# Mutational analysis of a minibinder against BolA

The target was protein BolA from Hexapoda: MATRVLRIRTLMQGPLSASHVDIINESHMHGVPPDSETHLKVVVVSPQFDGLSLLKRHQKVQELLKEELESGLHALSIIAKTEAEWAKMSGPVDPSPKCMGGFGK

The starting design was an 86-residue minibinder: EKLIFQEEYKDKNGNMLYALEVYREPNGRYRISLIDEETSEGVTLPVPPEKEIKSRKEAKRFIKRKFKKYFKEHGQEELFKKIFNQ

The predicted pose of the binder on its target:
């Protein structure tokens, strides 16, 4: 049985052509079992974001994930970057996006 | 889906800081999003299928309540006040 994290990763890597995907389970912050997949942060890098406003990037991800949003996902945080933006932030050898700031930082 | 309502929060120079959006899905459900222009991070919160929103004023109150809960759980109540009490 595929987990929600696996299903989201598949959608980002396939239809969205993501070159980088990191999915962080934040459920432990919300008073539910820590392995619940109800509160997720998705960091996604894709060439499909080139030329799109932030609003359009988020809409694109949300549309792909609407079934998850309707079936047990209580909160979805999205960081949607172009490949150029990602390269500027991390460099080729940097690890996962855990160094990304939180909302409003 | 259809965007039914959007608000933008801007700094004193007119640069967008946050965007709040409400969508209506084809199945009649609502989805609400808050997007931070500076960090590129956005948060989307689904609305329960039984929730009916009868007016724009009711929508804004419901949205504010949902994000207050979200930010409180993330330890970010001051950020909530900054965004929603401008």
């Amino acid at each position: 049985m595929a987990t929600r994290v696996l299903r989201i990763r598949t959608l980002m890597q396939g239809p969205l052509s993501a070159s980088h995907v990191d999915i962080i389970n934040e459920s432990h912050m919300h008073g539910v079992p820590p392995d619940s997949e109800t509160h997720l942060k998705v960091v996604v890098v894709s060439p499909q974001f080139d030329g799109l406003s932030l609003l359009k990037r988020h809409q694109k991800v949300q549309e792909l994930l609407k079934e998850e949003l309707e079936s047990g996902l209580h909160a979805l945080s999205i960081i949607a970057k172009t490949e150029a933006e990602w390269a500027k932030m991390s460099g080729p050898v940097d690890p996962s996006p855990k160094c990304m700031g939180g909302f409003g930082k | 889906e259809k965007l039914i309502f959007q608000e933008e929060y801007k700094d004193k120079n007119g640069n967008m800081l946050y965007a709040l959006e409400v969508y209506r899905e084809p199945n009649g459900r609502y989805r609400i999003s808050l997007i931070d222009e500076e960090t590129s991070e956005g948060v989307t919160l689904p609305v329960p299928p039984e929730k009916e929103i009868k007016s724009r004023k009711e929508a804004k109150r419901f949205i504010k309540r949902k994000f207050k809960k979200y930010f409180k759980e993330h330890g970010q109540e001051e950020l909530f006040k900054k965004i929603f009490n401008q």

The site on BolA centred on a strand running from Ala75 to Ile79, flanked by a helical face bearing Leu54, Leu55, His58, Gln59, Gln62, Leu69 and Glu70, and by a patch around His30. The binder's fourth strand paired with this target strand, while several binder side chains gathered around Phe103, near the target's C-terminus.

All structures and outcomes were computed, and none was tested by experiment. Each design was made from the current lead, initially the starting design. Residues below belong to the binder unless assigned to the target.

## 1. Ile83→Ala

The predicted interface for Ile83→Ala was far worse than that of the current lead. In the second helix, isoleucine had rested against target Phe103, whereas alanine made no lasting contact. Leu34 and Asp36 also lost that ring, suggesting that these contacts depended on one another.

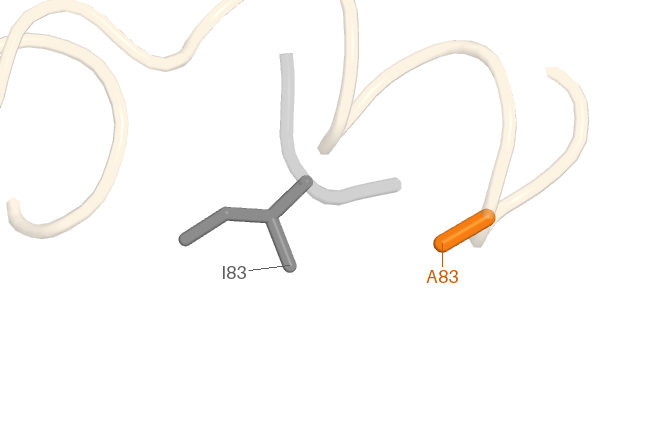
Ile83→Ala, with the old binder overlaid on the new pose, the old side chain gray and the new orange; target residues, blue elsewhere, are too distant to be drawn. These views use one predicted model apiece and draw its polar contacts as dashes; the text counts only contacts that most of the models share.

## 2. Leu79→Ala

Modelled binding deteriorated after Leu79→Ala. This second-helix leucine had lain against target Phe103 and Gly104, which alanine was probably too short to reach. Leu34 and Asp36 again parted from target Phe103.

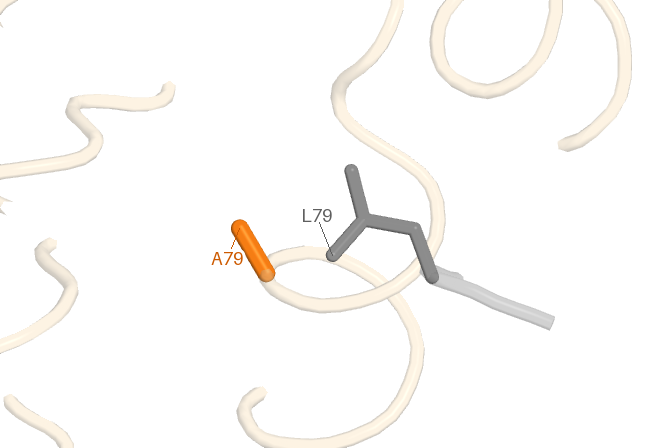
Leu79→Ala, with the old binder overlaid on the new pose and no target residue near enough to draw.

## 3. Tyr18→Trp and Thr44→Met

Tyr18→Trp with Thr44→Met was predicted to give a poorer binder than the current lead. Position 18, in the second strand, lost its contact with target Phe103. In the fourth strand, Met44 kept the backbone pairing and added packing against target Leu69 and Leu76, but gave up threonine's hydrogen bond to target Gln62. Either mutation could have been responsible.

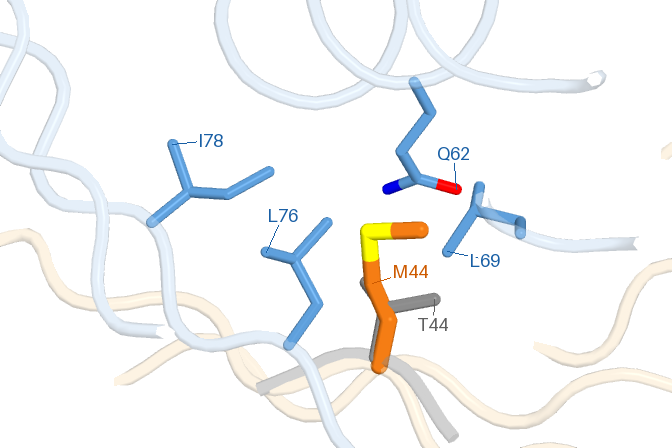
Thr44→Met with target Gln62, Leu69, Leu76 and Ile78.

## 4. Thr44→Asp and Glu73→Ala

Under Thr44→Asp and Glu73→Ala, predicted affinity hardly moved, and the pair was not retained. Aspartate preserved the hydrogen bonds to target Gln62 and the target Leu76 backbone, consistent with a small polar residue suiting this position. In the first helix, Ala73 still touched target His30 without hydrogen bonding to it, while Arg31 gained contact with target Leu69.

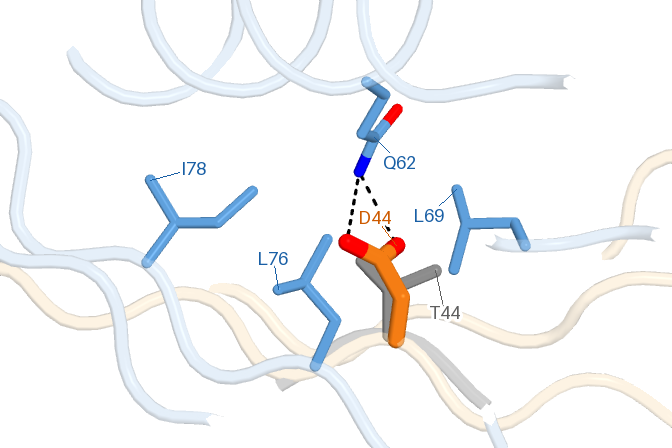
Thr44→Asp with target Gln62, Leu69, Leu76 and Ile78.

## 5. Tyr70→Ile

Computed engagement of the target waned sharply in the Tyr70→Ile variant. The first-helix tyrosine had lain against target His30 and Ala75, where a branched aliphatic group may be a poor substitute for a flat ring. The variant could not be placed reliably, so its contacts were unknown.

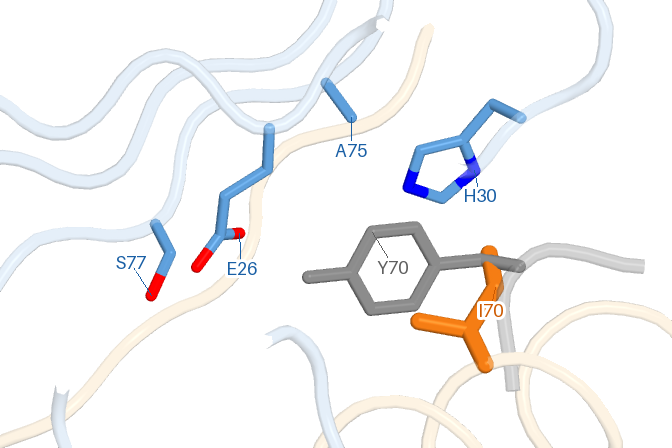
Tyr70→Ile with target Glu26, His30, Ala75 and Ser77.

## 6. Glu41→Asn and Val43→Asn

With Glu41→Asn and Val43→Asn, the modelled interface was worse than the current lead's. Asn41 kept a hydrogen bond to target Ser77 but lost the salt bridge to target Lys41 and contacts with target Ile79 and Phe103. Val43 had covered target Ser77 and Phe103, whereas Asn43 only grazed target Leu76. The fourth strand thus shed charge and nonpolar surface together.

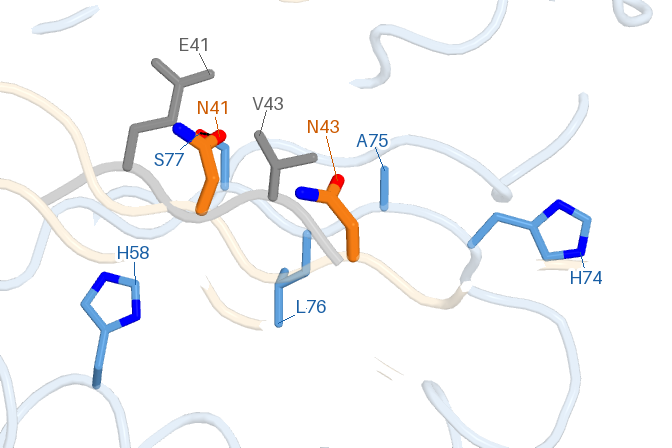
Glu41→Asn and Val43→Asn with target His58 and His74 to Ser77, the old binder overlaid on the new pose.

## 7. Leu34→Phe

Predicted binding deteriorated after Leu34→Phe. This third-strand position lost its contact with target Phe103, as did Asp36 and Val43. The larger ring may have crowded the space that the target side chain had occupied.

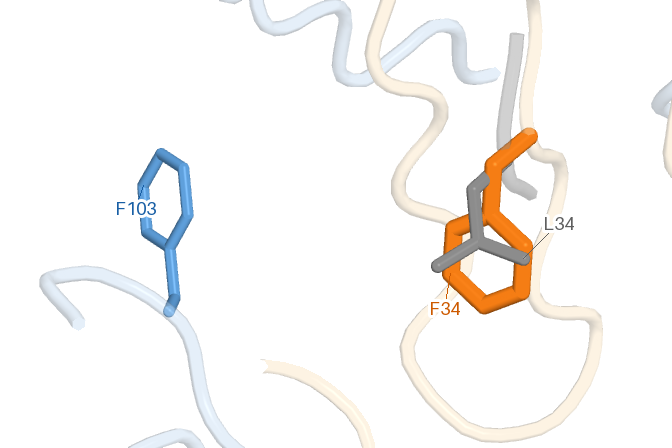
Leu34→Phe with target Phe103.

## 8. Gln6→Gly

Gln6→Gly was predicted to leave a far poorer binder, with no dependable binding arrangement. Gln6 had only brushed target Leu55, so contacts did not explain the loss. Flexible glycine may have destabilised the first strand.

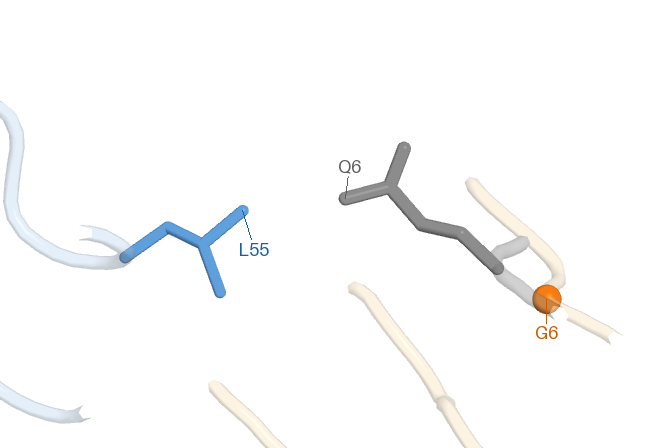
Gln6→Gly with target Leu55.

## 9. Leu34→Val and Tyr70→Trp

Under Leu34→Val and Tyr70→Trp, expected affinity moved downward. Val34 lost target Phe103, and Trp70 lost target His30 and Ala75. Neither a smaller nor a larger residue had reproduced the packing of Leu34, hinting at a need for a particular shape, although the two mutations' effects could not be separated.

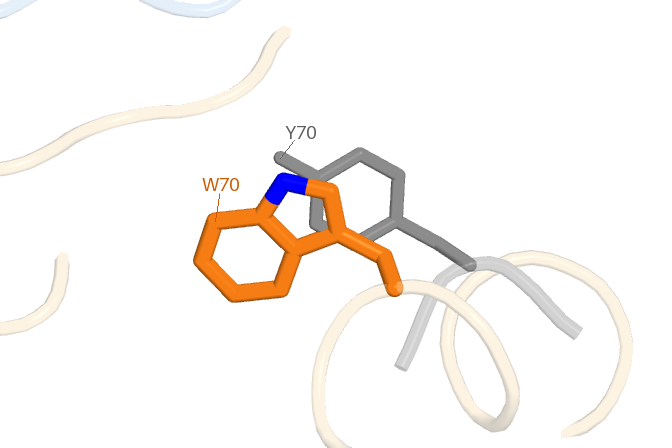
Tyr70→Trp, with the old binder overlaid on the new pose and no target residue near enough to draw.

## 10. Tyr70→Leu

Modelled engagement waned steeply with Tyr70→Leu, and no trustworthy complex emerged. Since isoleucine and tryptophan had also failed to reproduce the contacts with target His30 and Ala75, the fit probably required tyrosine's shape or hydroxyl as well as nonpolar surface.

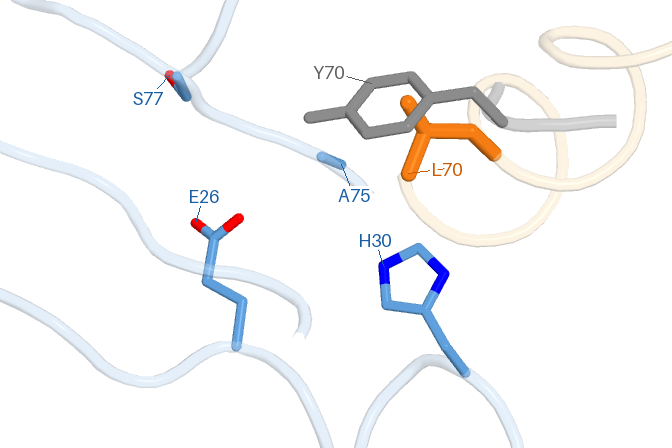
Tyr70→Leu overlaid on the earlier design's pose, with target Glu26, His30, Ala75 and Ser77.

## 11. Asn27→Ile

The computed interface for Asn27→Ile was worse than that of the current lead. This loop asparagine had hydrogen bonded to target Glu70, which an isoleucine side chain cannot do. New contacts from Arg29 to target Leu69 and Glu70 apparently did not compensate.

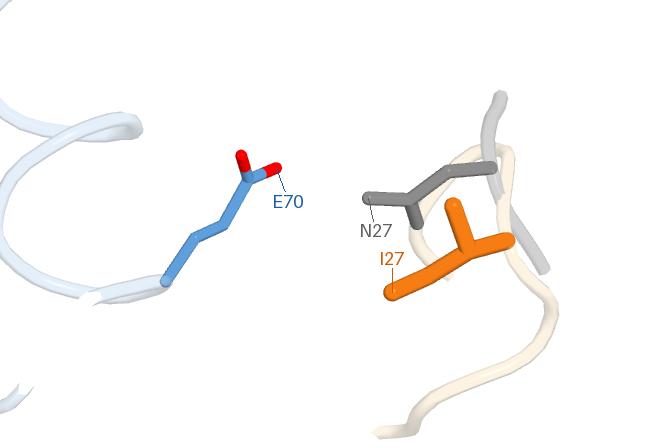
Asn27→Ile with target Glu70.

## 12. Gln6→Glu and Glu25→Lys

Predicted binding deteriorated greatly after Gln6→Glu and Glu25→Lys. Glu25, in the second strand, had sat near the like charge of target Glu70, so lysine might have offered an attraction, and Gln6 had scarcely met the target. Yet the variant could not be positioned with confidence, a result the earlier contacts did not explain.

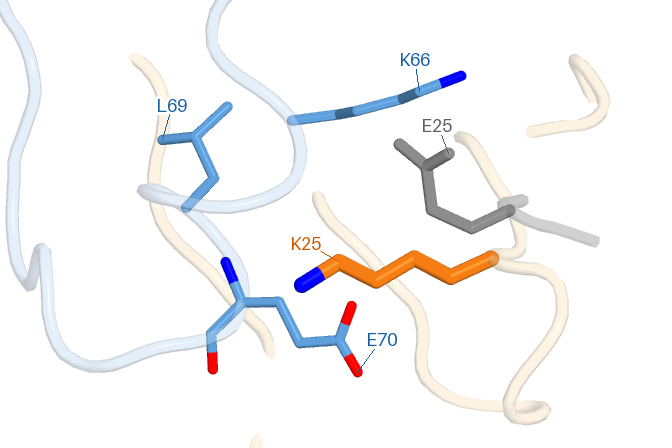
Glu25→Lys with target Lys66, Leu69 and Glu70.

## 13. Glu73→Gln and Ile83→Trp

Glu73→Gln with Ile83→Trp was predicted to make a poorer binder. Position 73 lost its hydrogen bond and packing with target His30, and position 83 lost target Phe103. The binder also shifted on the target, perhaps to accommodate the bulky tryptophan, though neither mutation was tested alone.

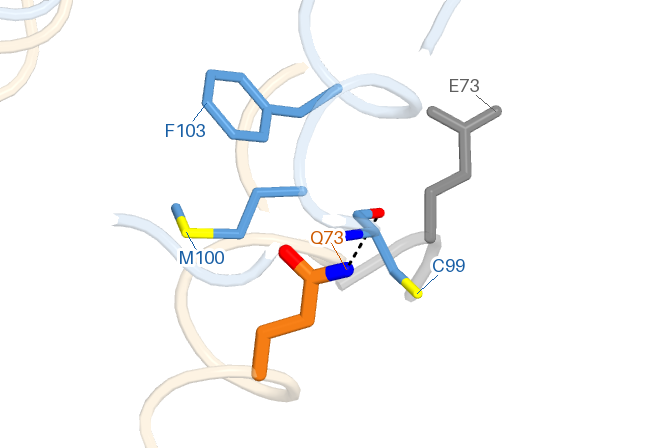
Glu73→Gln with target Cys99, Met100 and Phe103, the old binder overlaid on the new pose.

## 14. Arg29→Lys and Gly42→Tyr

Under Arg29→Lys and Gly42→Tyr, computed affinity fell steeply, and the bound arrangement became uncertain. Arg29, in the third strand, had only skimmed target Glu70, whereas Gly42 had paired with the backbone of target Ile78. A large ring there may have obstructed strand pairing, but its effect was not isolated.

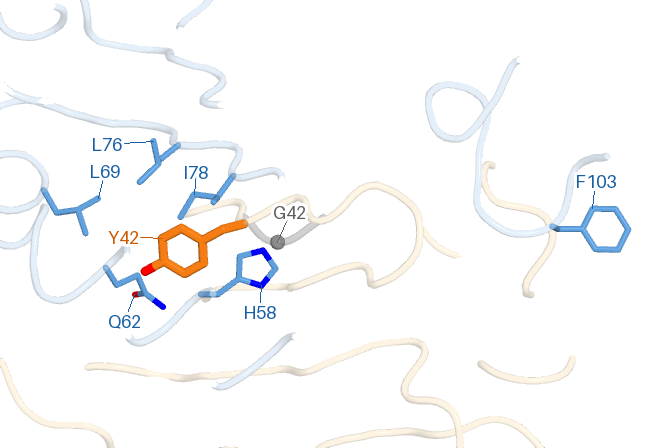
Gly42→Tyr with target His58, Gln62, Leu69, Leu76, Ile78 and Phe103.

## 15. Pro26→Lys

Predicted engagement intensified in the Pro26→Lys variant, which became the current lead. Neither residue at this loop position made sustained contact with the target. Elsewhere, Glu8 gained target Leu55 and Arg29 hydrogen bonded to the target Leu69 backbone, while Leu34 and Asp36 released target Phe103. The benefit was probably indirect, perhaps from lifting proline's constraint on the loop.

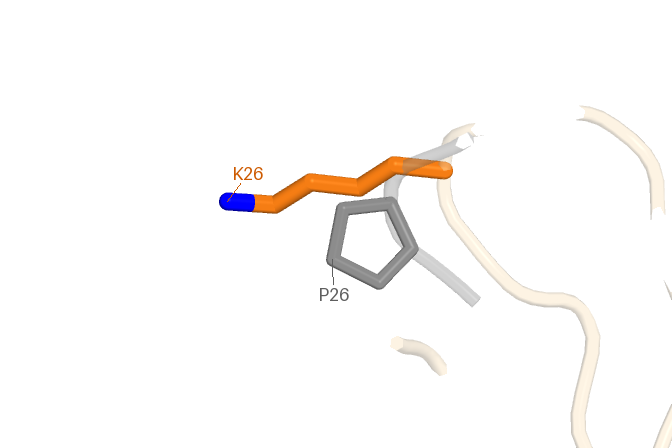
Pro26→Lys, with the old binder overlaid on the new pose and no target residue near enough to draw.

## 16. Glu21→Thr and Glu41→Val

The predicted interface for Glu21→Thr with Glu41→Val was far worse than the current lead's. Glu21, in the second strand, had hydrogen bonded to target Gln59 and leaned on target Leu55, but threonine merely grazed the latter. Val41 kept target Ile79 while losing the salt bridge to target Lys41 and the hydrogen bond to target Ser77. Lost polar contacts at either position may have mattered.

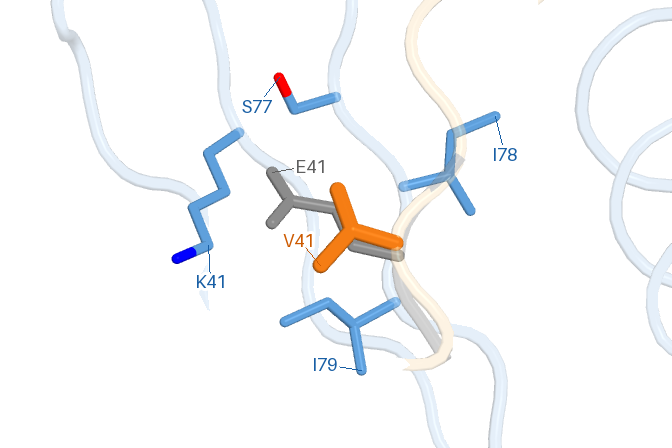
Glu41→Val with target Lys41, Ser77, Ile78 and Ile79.

## 17. Glu25→Met and Ser40→Gly

Modelled binding improved after Glu25→Met and Ser40→Gly, and both were retained. Methionine removed a negative charge beside target Glu70 and settled against target Leu69 and Glu70, while Lys26 and Asn27 made new hydrogen bonds to that glutamate. In the fourth strand, Gly40 gave up serine's hydrogen bond to target Lys81. Exchanging repulsion for packing was a plausible cause, but neither mutation could be credited alone.

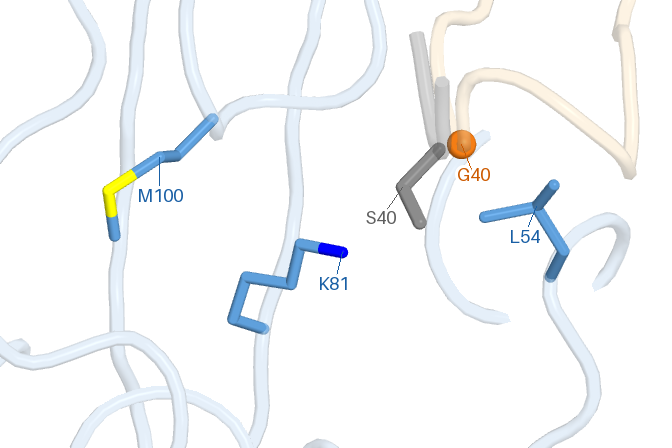
Ser40→Gly with target Leu54, Lys81 and Met100.

## The final design and the target's preferences

The best design combined Glu25→Met, Pro26→Lys and Ser40→Gly, and was predicted to bind far better than the start, through a confidently modelled interface: EKLIFQEEYKDKNGNMLYALEVYRMKNGRYRISLIDEETGEGVTLPVPPEKEIKSRKEAKRFIKRKFKKYFKEHGQEELFKKIFNQ

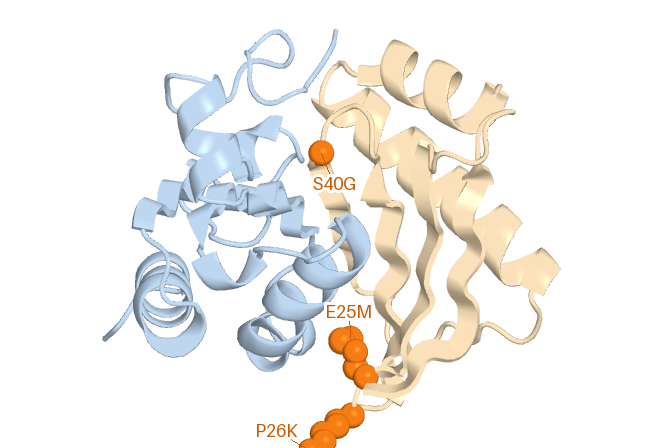
The final complex, with the target pale blue, the binder pale orange and side chains that differ from the start as orange spheres.

The predictions favored a binder that paired with the target strand through Gly42 and position 44, with a small polar side chain at 44 to hydrogen bond with target Gln62 and glutamate at 41 against target Ser77 and Ile79. On one flank, Tyr70, Glu73 and His74 met target His30. On the other, Glu21 and Ile35 covered the helix around target Leu55. Near target Glu70, the favored combination was uncharged methionine at 25, lysine in place of proline at 26 and hydrogen-bonding asparagine at 27.

The predictions disfavored designs that replaced Tyr70, Glu41 or Gln6, or added bulk at 42, although several of these mutations were tested only in pairs. Leu34, Leu79 and Ile83 were also best left alone. Because the final design no longer held target Phe103, these aliphatic residues may have mattered as much for the binder's own fold as for direct contact.